User: The target is hydrogenase maturation factor HypA from Acidithiobacillus ferrooxidans.

Target sequence: MHELSLCEGILQILEEQSRTQGFIQVHRVCLEIGALASVEPEALRFHFDVVTQGTLAEGSHLEIVTVPAQAWCLPCGEKVSVGQYFDACPQCGSRQLQVIAGEELRIQQLEVE

Starting antibody Fv, numbered sequentially along each chain: VH: QVQLQESGPGLVKPSETLSLTCTVSGFYVIFDKWHWVRQAPGKGLEWLGVIKVGGITHYNTPFTSRLTISVDTSKNQFSLKLSSVTAADTAVYYCARLWVDDGEHWGQGTLVTVSS VL: EIVLTQSPDFQSVTPKEKVTITCRASQSRGFLLHWYQQKPDQSPKLLIKHVNELESGIPSRFSGSGSGTDFTLTINSLEAEDAATYYCQQSKEYPYTFGQGTKLEIK

Computed backbone of the complex, before any changes:
């Protein structure tokens, strides 16, 4: 299950950051998720709670922010924001869109002690 | 600054498995998608495949039965395995981060020769 | 699968001249067509993304244009350092594909 693997990777990052920056507890993780990354936020939260038990991040809050994707609208000749694959252009209603960004993740912020 | 470096054996025997690793620094491998591209001597570029966030893969059609791309999160690496190699698989192999907003990154490439 | 065919395969060019390289797609590509430069024993280097967007740090003498199935890379005033092989590449759909390459040499 790929949400579980993501959470395990996030925990490894938190543990590495703890060693390098000297904090001992994580209180909040703000994660930005591209709208077209095939990641289910509620599944991610569930697995995060499970994976972090007994670790420096136990009891921490995982805040998830979905970031709009970018696509090129062929009829409009400009970039537009989209929320799903195969969305219509919000400007002209065309479905001739080509996705150019929005499949990545990023840790935006950590609150630590 | 993101950096990619290929590593692995430069010589592989026919019928064996070619195995390469790309070490990523300056970025976490789990947060983006990663590509393998190769170039036979004197020939053009050939896209092999991609591994996306969460382990989803796409492979170029000739390689779907022989190619595996995987991620090792603990080492911050992604890998290529190409089974049943022949002399036609002799090439320079590149790992790459393509089509991200913050720019494109390529490894320096590693030559793999398939020979007895 | 989308086949990209470049023209010419090879061109010998005088410095300061305008160079045009074309890429024809077997199916309509739209905007997800990109151009790369590769010098001997080097990794490919992105020049133009999304048909006509110049990559950061690339000289303005490079430009791209096109639509539908026909795309063009233009070098407005060729410099000696531009001797290289050039590839078009599509990322509209898997598998991603490259053109066969165009080698430029200086006369």
């Amino acid at each position: 299950m790929h949400e579980l693997s993501l959470c395990e990777g996030i925990l490894q990052i938190l543990e590495e950051q703890s060693r390098t920056q000297g904090f001992i507890q994580v209180h909040r993780v703000c994660l930005e998720i591209g709208a077209l990354a095939s990641v289910e936020p509620e599944a991610l939260r569930f697995h995060f709670d499970v994976v972090t038990q007994g670790t420096l991040a136990e009891g921490s809050h995982l805040e998830i922010v979905t970031v709009p994707a970018q696509a090129w609208c062929l009829p409009c000749g400009e970039k537009v924001s989209v929320g799903q694959y195969f969305d219509a252009c919000p400007q002209c209603g065309s479905r001739q869109l080509q996705v150019i960004a929005g499949e990545e993740l990023r840790i935006q912020q950590l609150e630590v002690e | 600054q993101v950096q990619l470096q290929e590593s692995g054996p430069g010589l592989v025997k026919p019928s064996e498995t070619l195995s390469l690793t790309c070490t990523v620094s300056g970025f976490y491998v789990i947060f983006d998608k990663w590509h393998w591209v190769r170039q036979a001597p004197g020939k053009g570029l050939e896209w092999l495949g991609v591994i996306k966030v969460g382990g989803i893969t796409h492979y170029n059609t000739p390689f779907t039965s022989r190619l595996t791309i995987s991620v090792d999160t603990s080492k911050n690496q992604f890998s290529l395995k190409l089974s049943s190699v022949t002399a036609a698989d002799t090439a320079v192999y590149y790992c790459a981060r393509l089509w991200v907003d913050d720019g494109e990154h390529w490894g320096q490439g590693t030559l793999v020769t398939v020979s007895s | 699968e989308i086949v990209l065919t470049q023209s010419p395969d090879f061109q010998s060019v005088t410095p300061k001249e305008k160079v045009t390289i074309t890429c024809r797609a077997s199916q309509s590509r739209g905007f997800l067509l990109h151009w790369y430069q590769q010098k001997p024993d080097q990794s490919p280097k992105l020049l133009i993304k999304h048909v006509n967007e110049l990559e950061s740090g690339i000289p303005s003498r490079f430009s791209g244009s096109g639509s539908g199935t026909d795309f063009t890379l233009t070098i407005n005033s060729l410099e000696a350092e531009d001797a290289a092989t050039y590839y078009c590449q599509q990322s509209k759909e898997y598998p991603y594909t490259f053109g066969q390459g165009t080698k430029l040499e200086i006369k």

All structures and binding effects here are computed, not measured.

What does heavy G54T do?

Model: It is predicted to bind more weakly than the start. Heavy G54, in CDR-H2, only grazes target H2, and the edited design cannot be placed reliably. Threonine may crowd the loop or restrict its backbone.

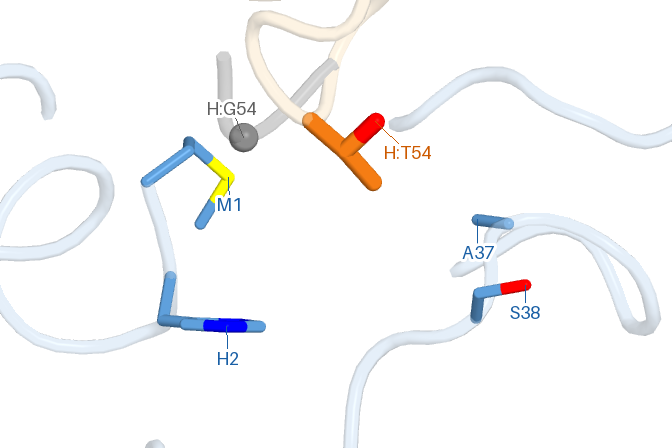
Heavy G54T near target M1, H2, A37 and S38, with the old residue gray, the new orange and the target's residues blue. Only one of the repeated predictions is pictured each time, with dashes for its possible hydrogen bonds; the text goes by what most predictions agree on, which may be fewer bonds.

User: How about heavy K33H + I56G?

Model: The pair comes out behind the start, with no dependable binding geometry. Heavy K33 forms a salt bridge with target E103, whereas heavy I56 merely brushes target S38. Trading lysine for a mostly neutral histidine seems the likelier cause, but neither edit is tested alone.

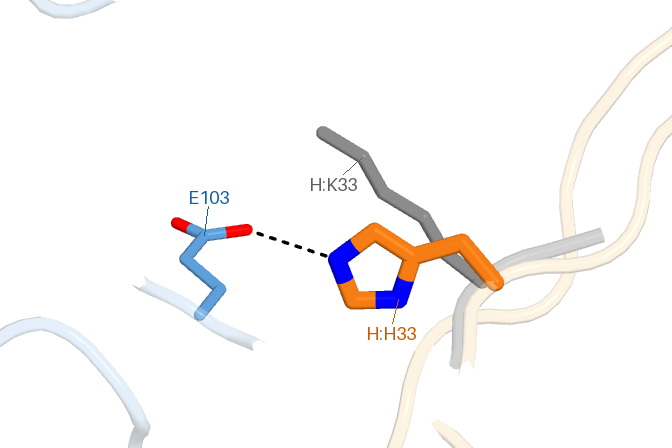
Heavy K33H beside target E103.

User: And light F31Q?

Model: It scores below the start. In CDR-L1, light F31 rests against target W72 and I100 and makes a backbone hydrogen bond to target Q98. Glutamine yields no convincing complex, perhaps because its amide poorly replaces the ring's nonpolar surface.

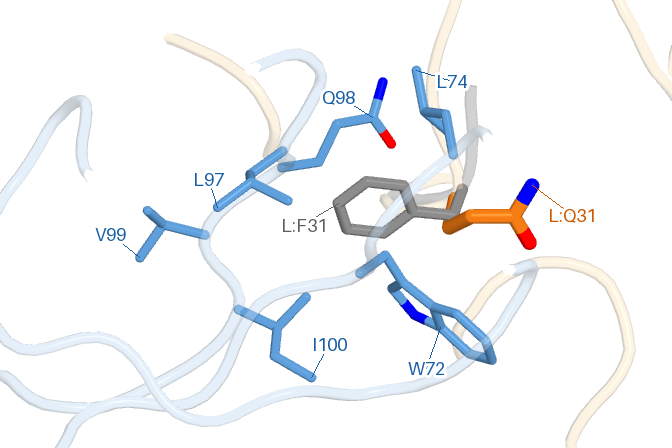
Light F31Q among target W72, Q98 and I100.

User: What happens with light F31T?

Model: This edit is also computed to be unfavorable, so the start remains the current lead. Its placement is uncertain, but threonine is plausibly too short to span target W72 and I100 as phenylalanine does.

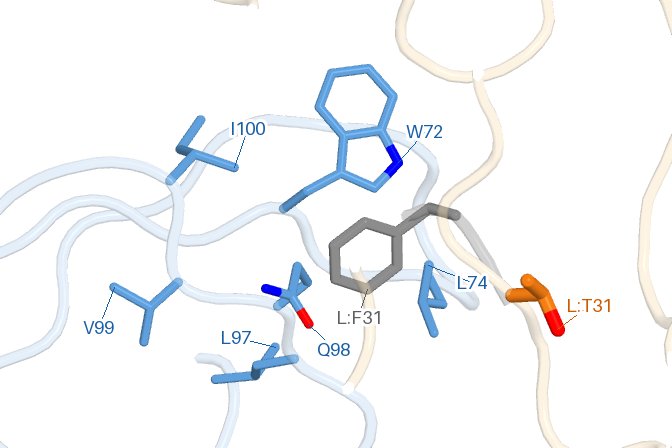
Light F31T near target W72, Q98 and I100.

User: What about heavy I30L + D101E?

Model: The modelled interface improves, and this becomes the current lead. In CDR-H1, heavy I30 lies against G9 and I13 of a target helix, while leucine meets target L6, G9 and I10. In CDR-H3, heavy 101 trades a faint contact with target A101 for one with Q70. Leucine's shape may suit the helix better, though the edits' effects cannot be separated.

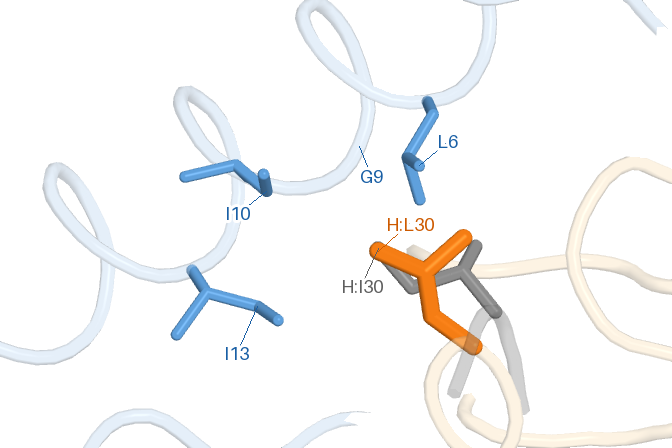
Heavy I30L against target L6, G9, I10 and I13.

User: How does light K92N fare?

Model: It probably scores below the current lead. Asparagine keeps this CDR-L3 position against target Q98 and adds a backbone hydrogen bond. Salt bridges appear elsewhere, but heavy Y28 loses its hydrogen bond to target Q17 and heavy L30 leaves target G9, which may outweigh the gains.

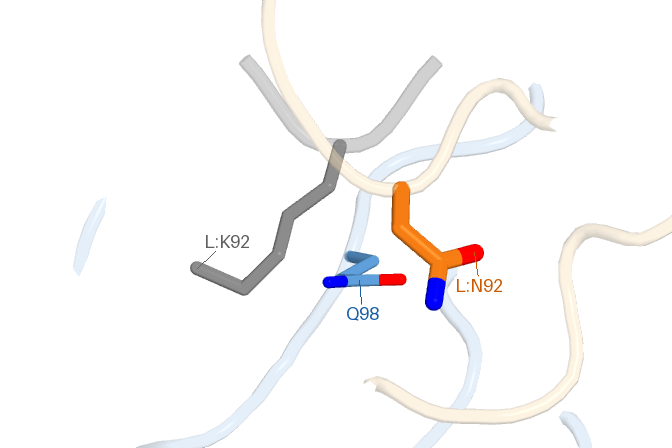
Light K92N beside target Q98.

User: And light F31R?

Model: This design is predicted to bind far more tightly and becomes the current lead. In the preceding lead, light F31 only skims target Q98. Arginine makes a backbone hydrogen bond there and lies against target W72 and L74, while light E53 also gains contact with target W72. Its long chain and flat, charged tip may suit that aromatic and aliphatic patch.

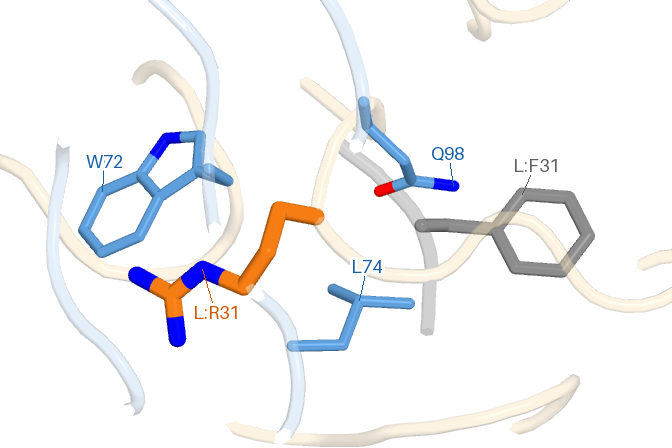
Light F31R with target W72, L74 and Q98.

User: What does light G30Q do?

Model: The modelled interface deteriorates. Glycine and glutamine both make only marginal contact, but light R31 loses target L74, and light H50 and E53 lose target W72. Despite new contacts from light R29, the added side chain seems to shift the loop unhelpfully.

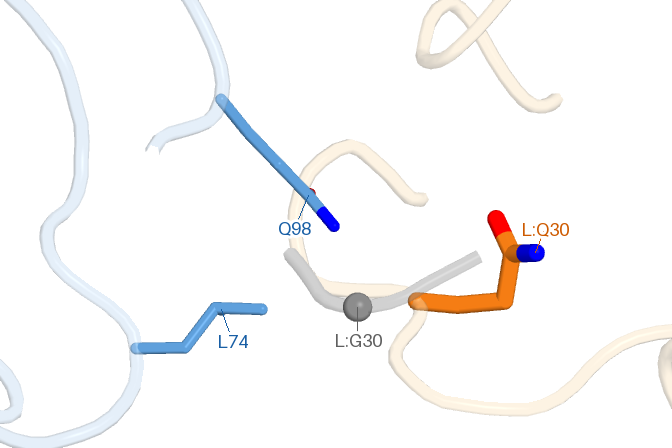
Light G30Q near target L74 and Q98.

User: How about heavy D32N + light R29V?

Model: It scores about level with the current lead and is not kept. Heavy N32 settles against target E104, which aspartate hardly reaches, while heavy L30 loses some helix contacts. Light V29 preserves arginine's hydrogen bond to target Q98, as expected for a backbone interaction.

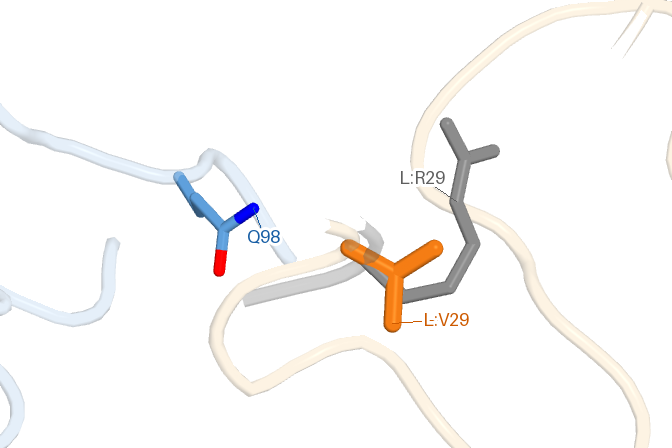
Light R29V beside target Q98.

User: What about heavy F31W + light H50I?

Model: It comes out far behind in the prediction, with no trustworthy pose. Heavy F31 nestles among target I10, I13, L31, L105 and I107, and light H50 touches target W72 and I100. Either edit could disrupt its patch.

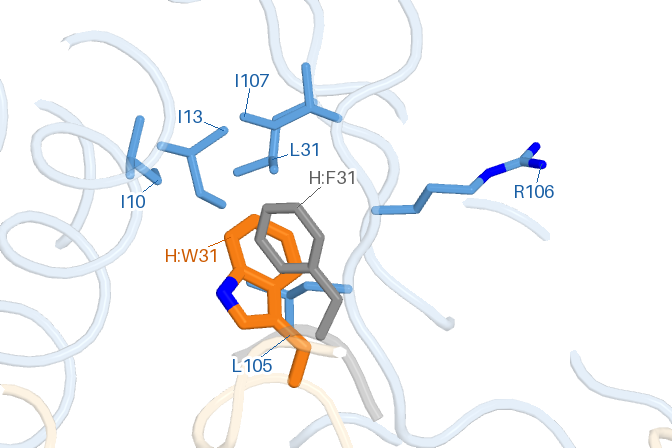
Heavy F31W among target I10, I13, L31, L105 and I107.

User: And heavy W99V?

Model: It scores slightly above the current lead and replaces it. Neither residue at this CDR-H3 position touches the target consistently, and heavy L30 loses target I13, so the contacts do not explain the gain.

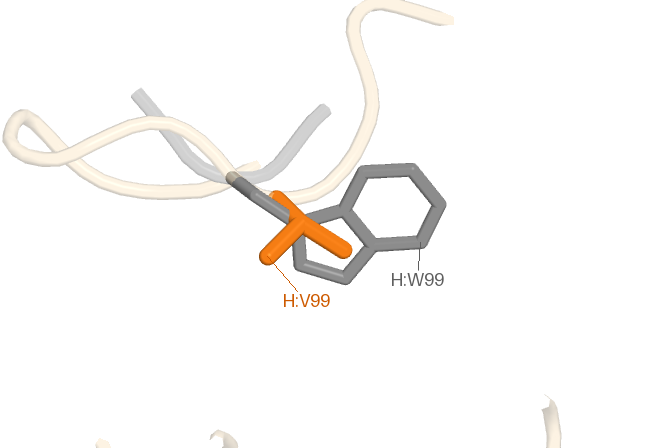
Heavy W99V, with no target residue close enough to draw.

User: How does heavy E101L + light H50L do?

Model: Predicted binding is essentially unchanged, and the current lead stays. Heavy L101 rests on target Q70, I100 and A101, which glutamate only grazes. Light L50 keeps target I100 but gives up histidine's contact with target W72. The gain and loss may cancel.

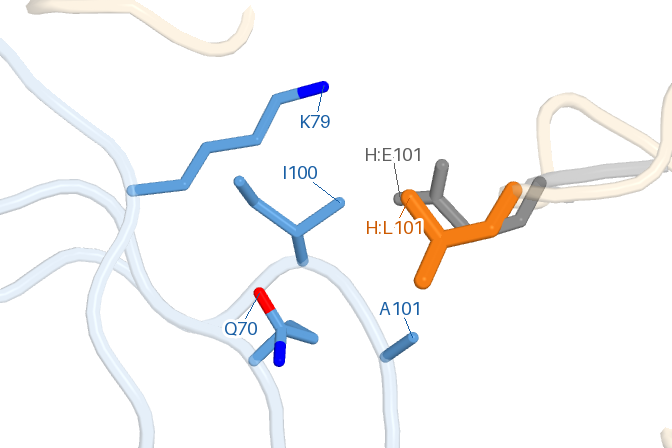
Heavy E101L near target Q70, K79, I100 and A101.

User: What about heavy D32N alone?

Model: It comes out slightly ahead in the prediction and becomes the current lead. Asparagine again fits against target E104, which also gains a backbone hydrogen bond from heavy K33 and a salt bridge with heavy R97. Removing a negative charge plausibly lets that glutamate approach.

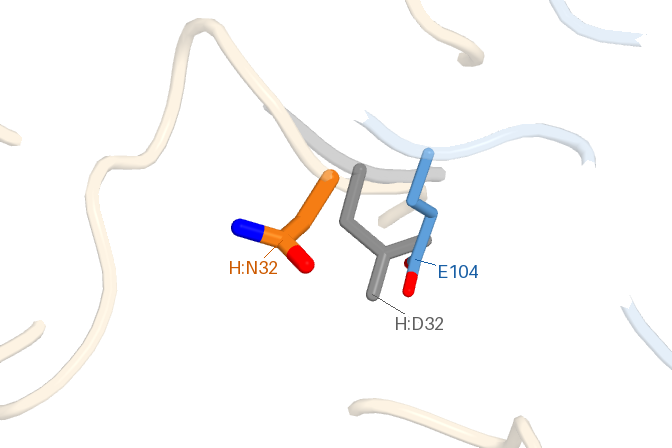
Heavy D32N beside target E104.

User: And heavy F31W alone?

Model: It is predicted to bind far more weakly. Phenylalanine fills the pocket of target L6, I10, I13, L31, L105 and I107, pairing its backbone with that of L105. Tryptophan gives no reliable complex, suggesting it is too bulky. This edit could by itself account for the earlier result with light H50I.

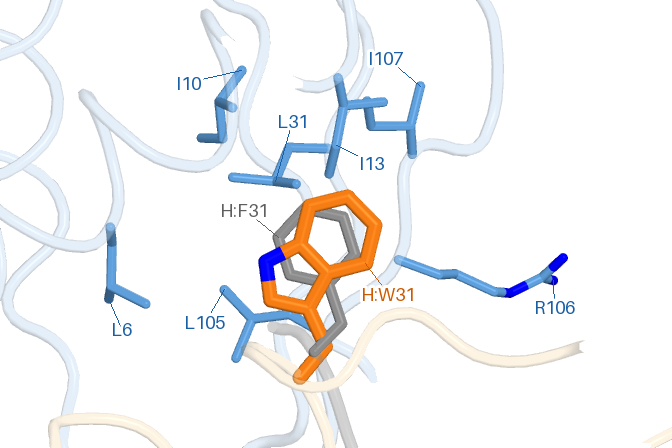
Heavy F31W among target L6, I10, I13, L31, L105 and I107.

User: What does light E53T do?

Model: It is computed to be unfavorable. In CDR-L2, light E53 leans on target W72 and forms a salt bridge with target K79. The shorter, neutral threonine holds neither contact, which likely explains the decline.

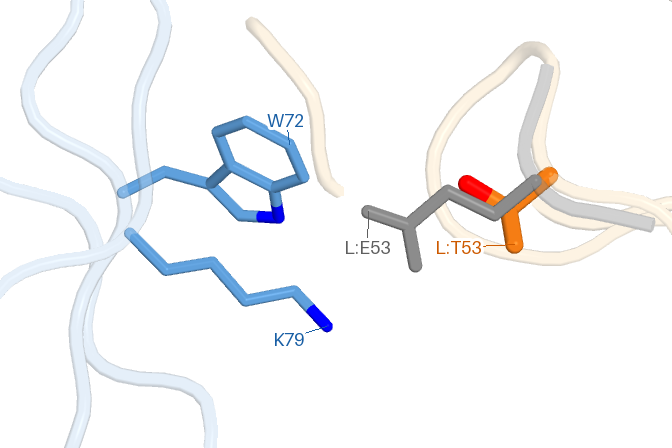
Light E53T near target W72 and K79.

User: How about light R29F?

Model: The prediction barely moves, so the edit is not carried forward. Phenylalanine retains the backbone hydrogen bond to target Q98 seen with arginine and valine, suggesting that this side chain matters little.

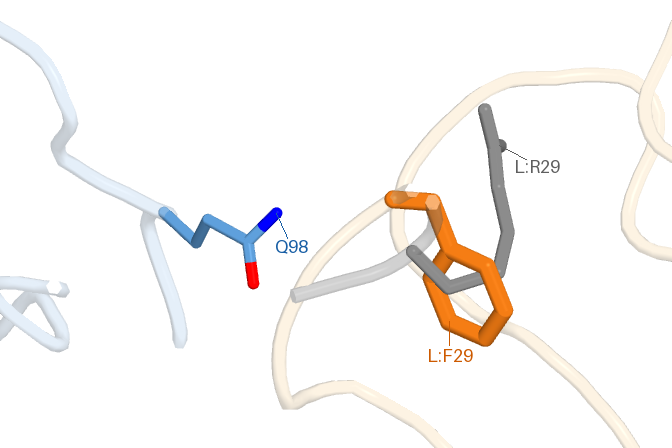
Light R29F beside target Q98.

User: And light R31I?

Model: It probably comes out behind the current lead. Isoleucine keeps target W72 and the backbone hydrogen bond to target Q98, but touches I100 instead of L74. Together with the other residues tried here, this hints that arginine's reach or charge offers more than hydrophobicity or polarity alone.

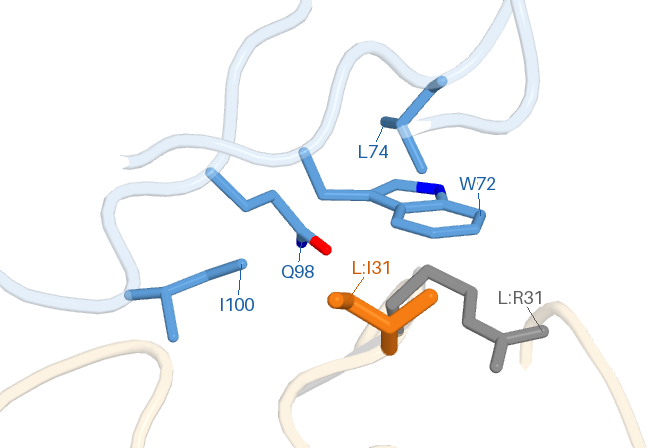
Light R31I with target W72, L74, Q98 and I100.

User: Which design is best overall?

Model: The one carrying heavy I30L + D32N + W99V + D101E and light F31R. It is predicted to bind far more tightly than the start, with a confidently modelled interface.

Its sequence: VH: QVQLQESGPGLVKPSETLSLTCTVSGFYVLFNKWHWVRQAPGKGLEWLGVIKVGGITHYNTPFTSRLTISVDTSKNQFSLKLSSVTAADTAVYYCARLVVEDGEHWGQGTLVTVSS VL: EIVLTQSPDFQSVTPKEKVTITCRASQSRGRLLHWYQQKPDQSPKLLIKHVNELESGIPSRFSGSGSGTDFTLTINSLEAEDAATYYCQQSKEYPYTFGQGTKLEIK

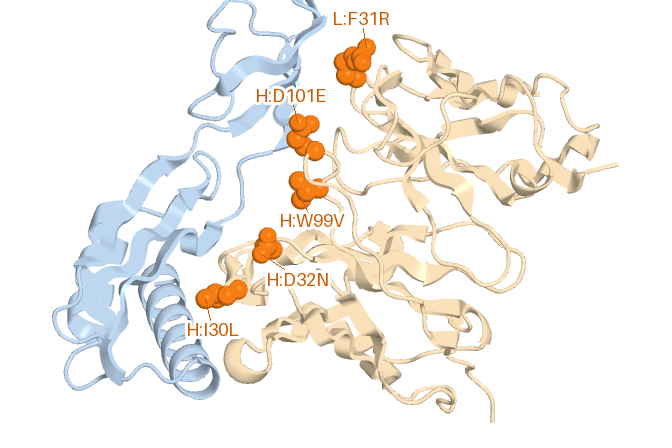
The final complex, with the target pale blue, the binder pale orange and side chains that differ from the start as orange spheres.

User: What does this target want from a binder?

Model: The predictions favor phenylalanine at heavy 31 in the target's hydrophobic pocket, with heavy Y28 and L30 along the adjoining helix, although the leucine is only tested together with heavy E101. Target E103 and E104 suit positive partners at heavy K33, K52 and R97, with a slight preference for neutral asparagine at heavy 32.

On the light chain, they favor arginine at 31 against target W72 and L74, glutamate at 53 opposite target K79, and glycine at 30, within a loop whose backbone bonds to target Q98. Light 29 appears tolerant.

They disfavor tryptophan at heavy 31, enlarging the glycines at heavy 54 and light 30, glutamine or threonine at light 31, and threonine at light 53.